# Reading an antibody interface on a DUF5675 domain-containing protein

The starting design is an antibody Fv whose heavy and light chains both rest against a DUF5675 domain-containing protein.

Target sequence: MKTVQIYRTWHDKSEPTSKQTLGFMTVQDEFGRPLFAGICMERGWVDNKKMVSCIPVGLYEIRLEKSPRFNRLLWEVYGVENRSECKFHAANYWFQLNGCIAPGQLLKDINKDGYYDVTNSRNTLNNFHAAMGNDTRAILHISNK

Starting design: VH: QVQLQESGPGLVKPSETLSLTCTVSGFSVSDSDWHWVRQAPGKGLEWLGVIYPIGFTNYNTPFTSRLTISVDTSKNQFSLKLSSVTAADTAVYYCARSLDPALEHWGQGTLVTVSS VL: EIVLTQSPDFQSVTPKEKVTITCRASQSVEDNLHWYQQKPDQSPKLLIKHASESLSGIPSRFSGSGSGTDFTLTINSLEAEDAATYYCQQDYGWPWTFGQGTKLEIK

Predicted structure:
Amino acid sequence: MKTVQIYRTWHDKSEPTSKQTLGFMTVQDEFGRPLFAGICMERGWVDNKKMVSCIPVGLYEIRLEKSPRFNRLLWEVYGVENRSECKFHAANYWFQLNGCIAPGQLLKDINKDGYYDVTNSRNTLNNFHAAMGNDTRAILHISNK
Amino acid sequence: QVQLQESGPGLVKPSETLSLTCTVSGFSVSDSDWHWVRQAPGKGLEWLGVIYPIGFTNYNTPFTSRLTISVDTSKNQFSLKLSSVTAADTAVYYCARSLDPALEHWGQGTLVTVSS
Amino acid sequence: EIVLTQSPDFQSVTPKEKVTITCRASQSVEDNLHWYQQKPDQSPKLLIKHASESLSGIPSRFSGSGSGTDFTLTINSLEAEDAATYYCQQDYGWPWTFGQGTKLEIK
């Protein structure tokens, strides 16, 4: 079973509410061989609050599921306490996320609002899907670094 | 299935506030990104702004001091207020929903004329 | 702000012909570029998203291509009902912007 790793490396300290978390994302096959590496962006940590917070650190199962919102298959995170619809989907900006995970190629302050954004999120998402191959289930490990 | 309908006064006096409401059917206003776009007679499309489910708003630069976009979840509506209007604000106003994030659903539009 | 410049502004076209409309961005917008059709007295309608992604319910004669700064909308065999104004739009940077429009008329 493939393993997806997210290493959260930067946590926004904005008042009154943290807005974003930035990190590193990798995929490894069952032999530990690297298949993918990229940047990821999530919402800030706000006590796992719905629609506002990134999800807790830990181990999760992820499954490939049809998303009615995006009308495509997306990887969804399962087993998150009091959460649903936590997915990997394309977004370049933190405010486009309600608790989901956005992959990206580079960090850039595209809109000059003082928050880093991610570039090429849609292409990076497609590369992530390609790295997962024909698998429909995988392990996700989220950690702080 | 998702339907958007603009409503509000068709005539607004200069210096007053233009106020429009978009009524959403077939989907919850709390679960999507909602936009206002306008088109002056004979002119192109102009993006005004967006409101996200988290309440975050982003407005086009010329409108940042005059524009407010807000949501009323009890009525399943979102709204636009544009203060201190002039004849240059005469346009057809569209509400729209973005998805992935193209503007996939549009209202029929409502003409607002700014005139004495 | 990212300026989208369409070409041509206006074109008079014959049915069955291939029509090409271009959109140039003042800086890269990746593939965050969409095309809309607007017929007289109607709301805009999404034709192509993400530069080249086809949509259910849109005739196959419409196609899009490009990435970065240069984009093209192609109508491979024009029909009379395709007389409309066409807009490109980017969602890469803020504010979101539209091109100035390309009006197609039937000869």

Numbering runs sequentially along each chain, not by an antibody scheme. All structures and binding effects here come from computation, not measurement.

Heavy-chain Y52, I54 and F56 gather around a helical patch formed by target W94, F95 and Q96, while heavy-chain L99 and D100 meet target loop residues R69 and F70. Light-chain E30 hydrogen-bonds to the backbone of target N120, and light-chain D31, H50 and E53 surround target R122. Light-chain Y92 and W94 together cover target Y93, F95, I110 and N111.

Each design is compared with its parent, the best design up to that point.

## Design 1

What happens when heavy-chain Y52H in CDR-H2 is combined with light-chain H50F in CDR-L2?

Computed binding goes down sharply. In the parent, heavy-chain Y52 lies against target F95 and Q96, and light-chain H50 against target R122. The mutations shrink one ring and make the other nonpolar, but the variant cannot be placed reliably, and their effects cannot be separated.

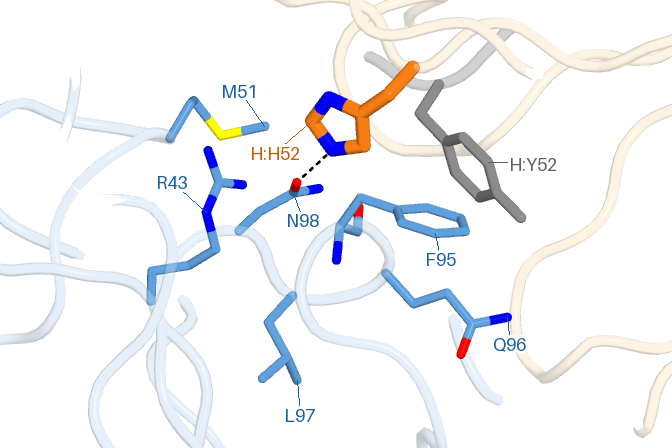
Heavy-chain Y52H is shown near target F95 and Q96, with the old side chain gray, the new one orange and target residues blue. The close-ups each come from a single predicted structure, whose polar contacts are dashed; the description keeps to bonds found in a majority of the models.

## Design 2

How does heavy-chain D100V in CDR-H3 fare alongside light-chain E30N in CDR-L1?

The pair scores far below the parent. Two acids disappear: heavy-chain D100, which contacts target F70, and light-chain E30, which bonds to the backbone of target N120. With no dependable model of the complex, either loss could be responsible.

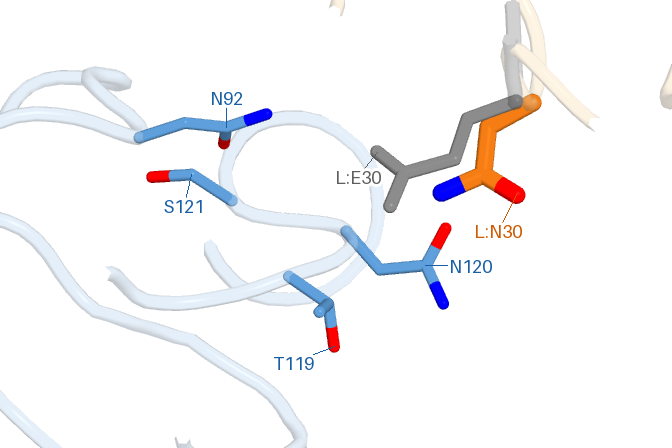
Light-chain E30N is overlaid on the parent's pose, near target T119 and N120.

## Design 3

What does light-chain E30N do alone?

It underperforms badly in silico, so the starting design remains the parent. Asparagine is neutral and shorter than glutamate, and may not sustain the interaction with target N120, although the binding geometry is again uncertain. This mutation suffices for a large drop, leaving the effect of heavy-chain D100V unknown.

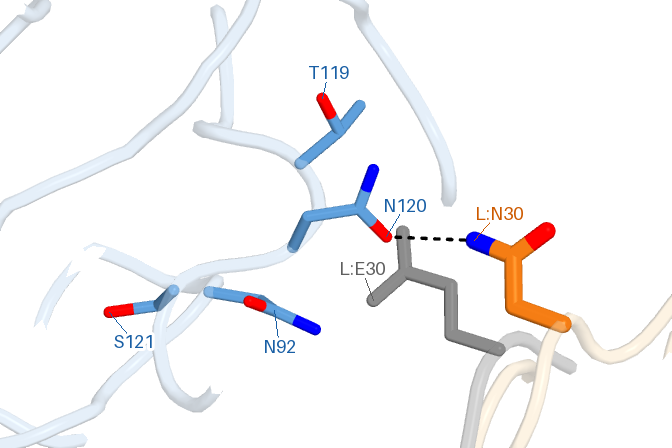
Light-chain E30N appears with target N92, T119, N120 and S121.

## Design 4

How does heavy-chain P53I, in CDR-H2, compare with the parent?

The modelled interface improves, and the mutation is kept. Proline only grazes target M51 and N98, whereas isoleucine settles against M51, a suitable partner for a hydrophobic side chain. Light-chain N32 also gains a hydrogen bond to target N92, so the benefit may involve a wider adjustment.

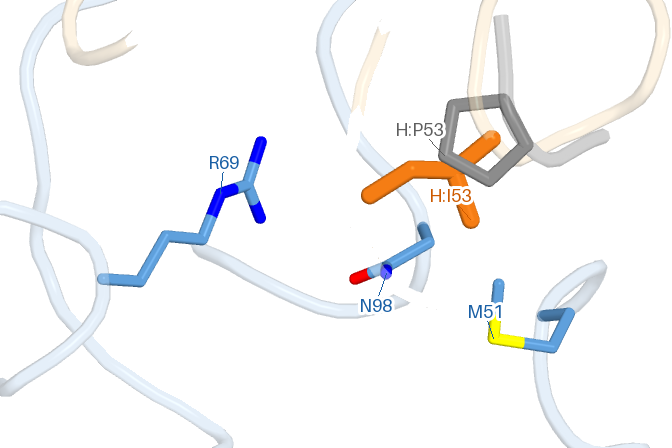
Heavy-chain P53I is drawn beside target M51, R69 and N98.

## Design 5

What follows from light-chain W94Q in CDR-L3?

Computed binding goes up, making this the new parent. Tryptophan rests against target Y93, F95 and N111, which the smaller, polar glutamine merely brushes. The newly gained contacts with target M51 and N92 also disappear. These contact changes do not explain the improvement.

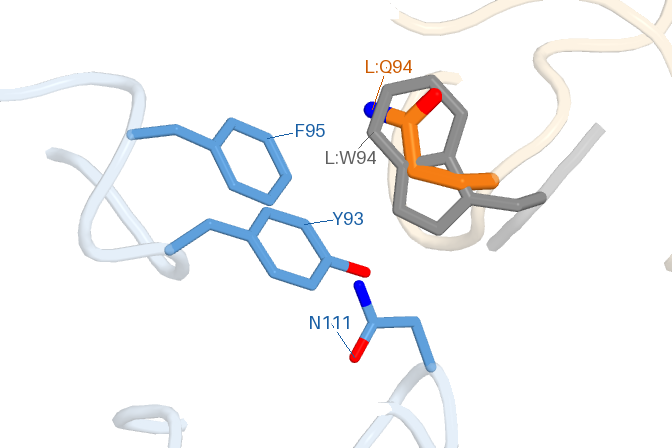
Light-chain W94Q is shown with target Y93, F95 and N111.

## Design 6

Where does light-chain E30H, in CDR-L1, leave the design?

It scores far below the parent and is dropped. Histidine loses glutamate's hydrogen bond to the backbone of target N120 and hardly reaches that residue. Together with the asparagine result, this suggests that a carboxylate matters here.

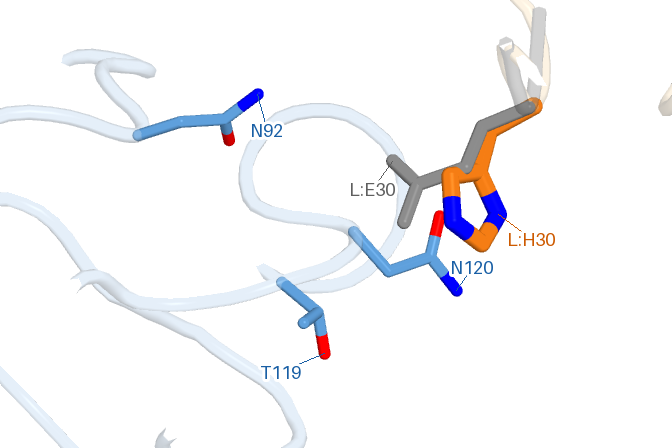
Light-chain E30H appears near target N92, T119 and N120.

## Design 7

What is the effect of light-chain Y92S in CDR-L3?

The modelled interface deteriorates severely, so tyrosine stays. Serine preserves the backbone hydrogen bond to target Y93 but gives up the contact with target I110. The large ring probably contributes by covering that hydrophobic side chain.

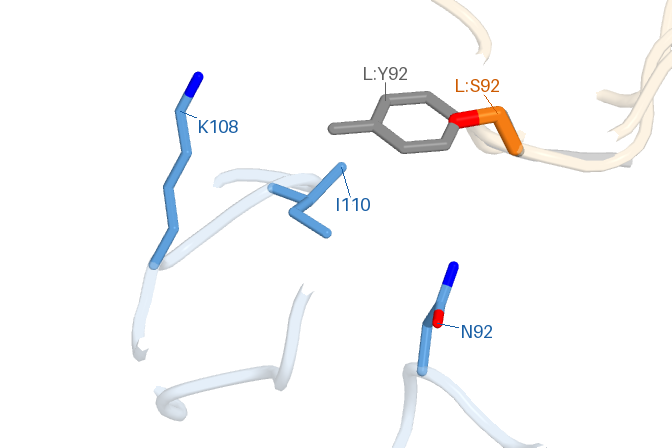
Light-chain Y92S is drawn with target N92, K108 and I110.

## Design 8

How do the neighbouring CDR-H2 mutations, heavy-chain Y52D and I53H, perform together?

They underperform by a wide margin in silico, and neither is kept. In the parent, the tyrosine contacts target F95 and Q96, and the isoleucine now leans on target R69. A small, charged aspartate seems a poor partner for target F95, but no reliable pose emerges, and the histidine could also contribute.

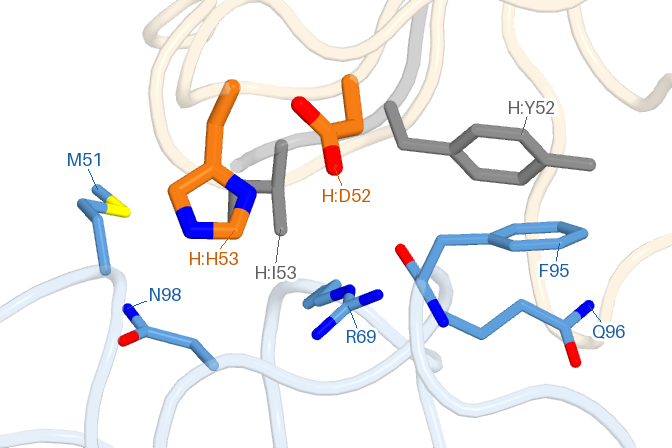
Heavy-chain Y52D and I53H are overlaid on the parent's pose, near target M51, R69, F95 and Q96.

## Design 9

What comes of pairing heavy-chain N58S in CDR-H2 with light-chain E30D in CDR-L1?

The design scores above the parent and replaces it. Serine gives up a faint contact with target F95. Aspartate keeps the negative charge and stays against target N120, though without the hydrogen bond in this model. Elsewhere, light-chain D91 gains a backbone hydrogen bond to target N92, and light-chain Q94 closes onto target F95. Neither mutation can be credited alone.

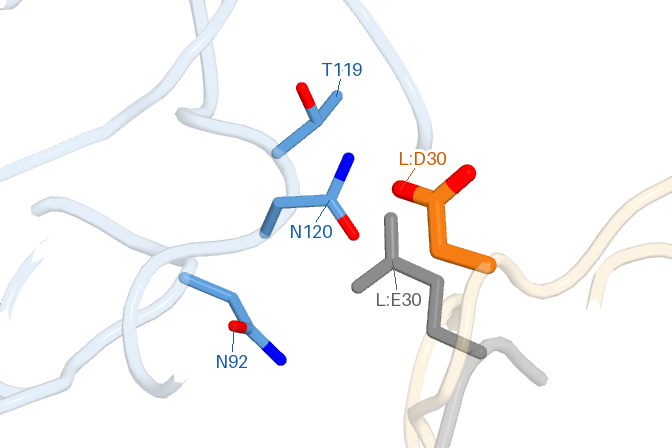
Light-chain E30D is shown beside target N92, T119 and N120.

## Design 10

What happens when light-chain D30E restores the longer acid?

Computed binding is essentially unchanged, and the parent keeps aspartate. Glutamate recovers the bond to the backbone of target N120 and also reaches target T119. Meanwhile, light-chain E53 loses its salt bridge to target R122, and light-chain D91 its bond to target N92. Either acid appears to serve.

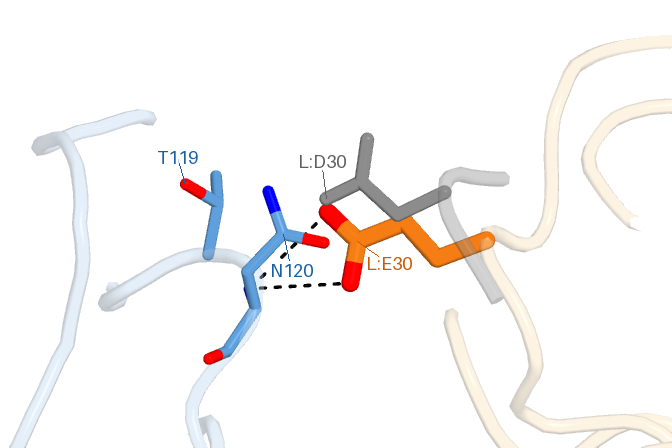
Light-chain D30E appears with target T119 and N120.

## Design 11

How does the design respond to heavy-chain S58N in CDR-H2 plus heavy-chain P101F in CDR-H3?

It outperforms the parent in silico, and both mutations carry forward. The restored asparagine only skims target F95. Phenylalanine lies against target A91 and Q96, where proline scarcely reaches Q96. Light-chain H50 gains a hydrogen bond to target R122, while light-chain E53 loses its salt bridge there and light-chain D91 loses backbone bonds to target N92 and Y93. The ring may fill spare space, but this pair does not isolate its effect.

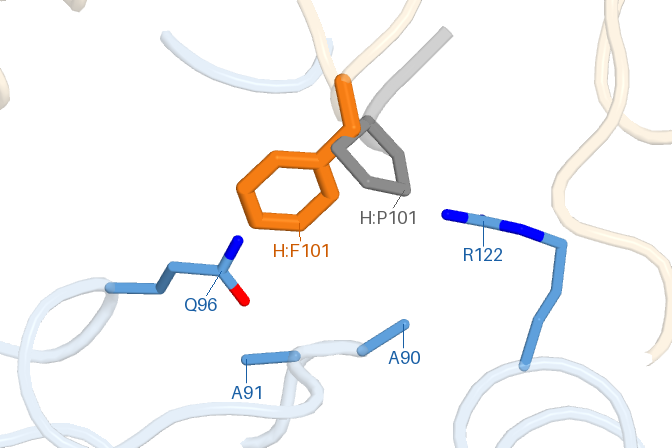
Heavy-chain P101F is drawn among target A90, A91, Q96 and R122.

## Design 12

What does light-chain N32L do in CDR-L1?

Computed binding goes down steeply, and asparagine is retained. In the parent it hydrogen-bonds to target N92. Leucine is similar in size but cannot make that bond, and has only glancing contact with target N92 and R122. Salt bridges from light-chain D31 and E53 to target R122 return without rescuing the design, suggesting that this spot needs a polar partner.

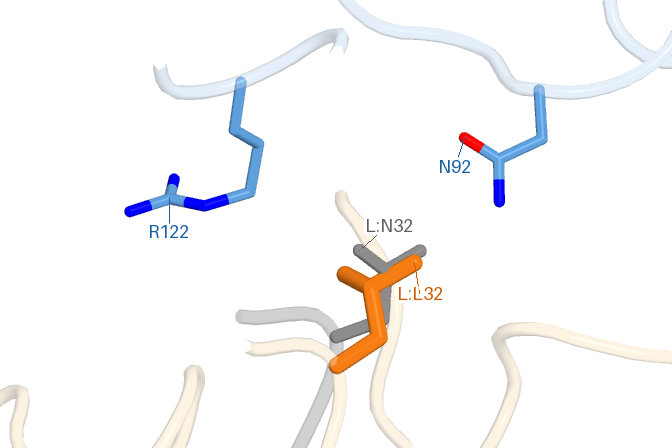
Light-chain N32L is shown with target N92 and R122.

## Design 13

How does heavy-chain F101L, in CDR-H3, compare?

Leucine scores below the parent and is not adopted. It touches target A90 instead of A91 and Q96, and light-chain Q94 loses contact with target F95. New heavy-chain contacts with target R69 do not make up the difference. Hydrophobicity alone seems unable to replace the flat ring.

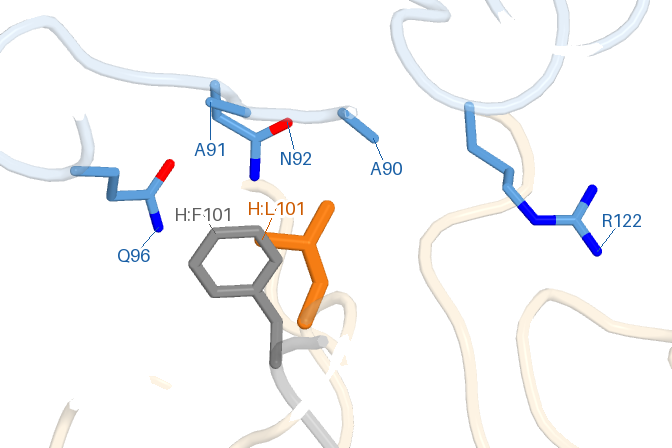
Heavy-chain F101L appears near target A90, A91 and Q96.

## Design 14

What about heavy-chain F101G at the same position?

The modelled interface deteriorates, so phenylalanine stays. Glycine has no side chain to cover target A91 and Q96, and the bond between light-chain N32 and target N92 is also lost. Salt bridges form to target R69 and R122, but apparently cannot compensate.

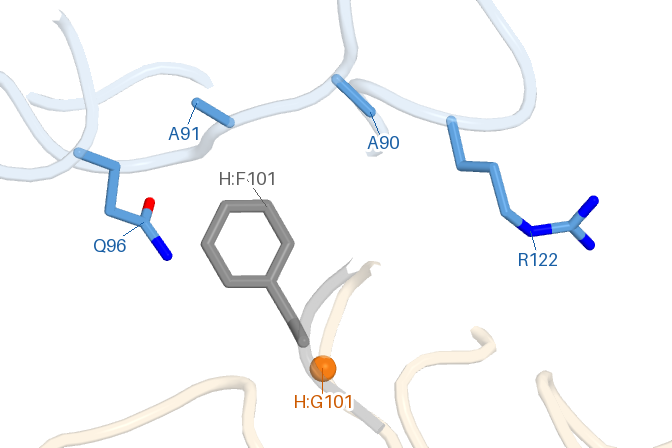
Heavy-chain F101G is drawn with target A90, A91, Q96 and R122.

## Design 15

What results from heavy-chain F56Y in CDR-H2 together with heavy-chain F101Y in CDR-H3?

The design scores about level with the parent, which stays in place. Heavy-chain Y56 still covers target W94 and F95. Heavy-chain Y101 keeps the contacts with target A91 and Q96 and also reaches target A90, hydrogen-bonding to its backbone. With both rings preserved, the added hydroxyls seem tolerated but bring no net gain.

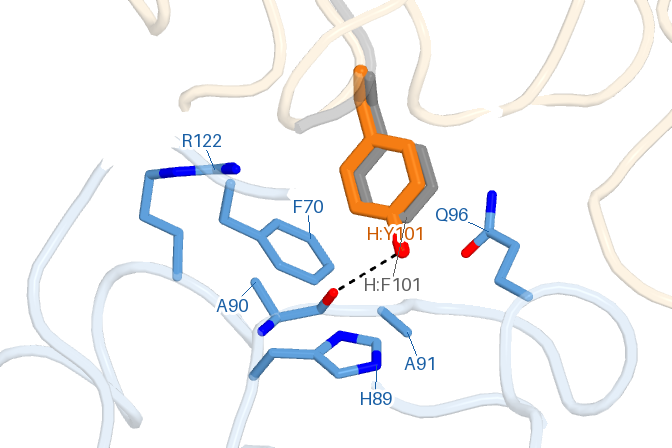
Heavy-chain F101Y is shown beside target A90, A91 and Q96.

## Design 16

How do heavy-chain Y52F and F56I, both in CDR-H2, fare?

The pair underperforms heavily in silico and is set aside. Both positions keep their partners on the target's W94, F95 and Q96 patch, so local contacts do not explain the drop. Target R122 trades its salt bridge with heavy-chain D100 for bridges with light-chain D31 and E53. The missing hydroxyl, the missing ring or this rearrangement could each matter.

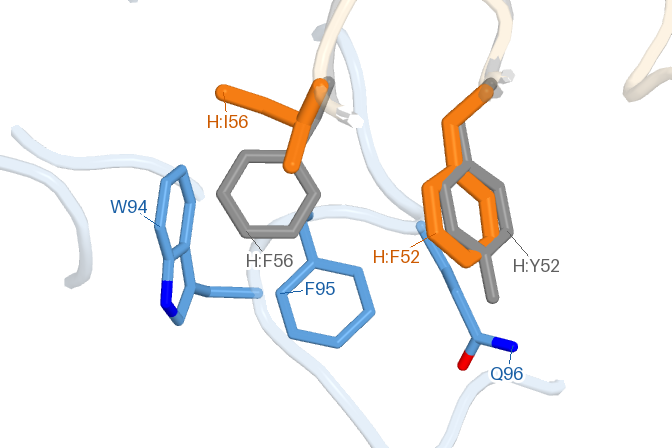
Heavy-chain Y52F and F56I appear with target W94, F95 and Q96.

## What this target wants

Design 11 is the best overall, with computed binding far above that of the start. It carries heavy-chain P53I and P101F and light-chain E30D and W94Q, and its interface is predicted with confidence.

Final design: VH: QVQLQESGPGLVKPSETLSLTCTVSGFSVSDSDWHWVRQAPGKGLEWLGVIYIIGFTNYNTPFTSRLTISVDTSKNQFSLKLSSVTAADTAVYYCARSLDFALEHWGQGTLVTVSS VL: EIVLTQSPDFQSVTPKEKVTITCRASQSVDDNLHWYQQKPDQSPKLLIKHASESLSGIPSRFSGSGSGTDFTLTINSLEAEDAATYYCQQDYGQPWTFGQGTKLEIK

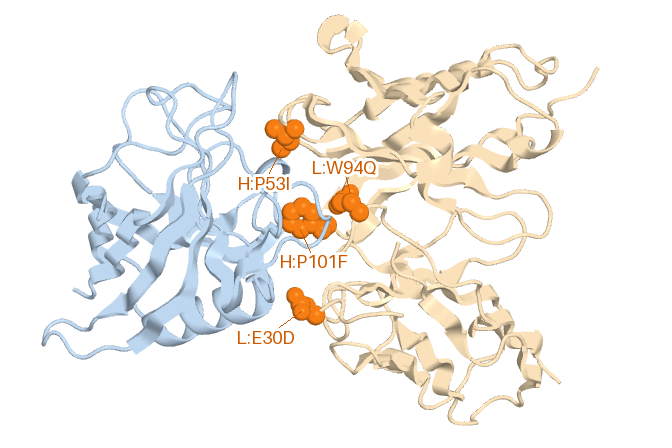
The final complex shows the target in pale blue and the binder in pale orange, with side chains that differ from the start as orange spheres.

On the heavy chain, the predictions favor aromatic and hydrophobic coverage. Heavy-chain Y52, I54 and F56 enclose the patch around target F95, and heavy-chain I53 reaches target M51 and R69. Heavy-chain position 101 does best with phenylalanine, or apparently tyrosine, against target A91 and Q96. Heavy-chain L99 and D100 contact target F70, with D100 also bridging to target R122, though neither is tested alone.

On the light chain, they favor an acid at position 30 beside target N120, where aspartate does form the backbone hydrogen bond in the final model. They also favor a hydrogen-bonding asparagine at 32 facing target N92, tyrosine at 92 over target I110, and glutamine over tryptophan at 94.

The predictions argue against asparagine or histidine at light-chain 30, leucine at light-chain 32, and losing the ring at light-chain 92 or heavy-chain 101. Replacing heavy-chain Y52 looks risky, although it is only ever changed alongside another mutation. Extra salt bridges to target R122 are a poor guide, since they also appear in designs whose predicted binding falls.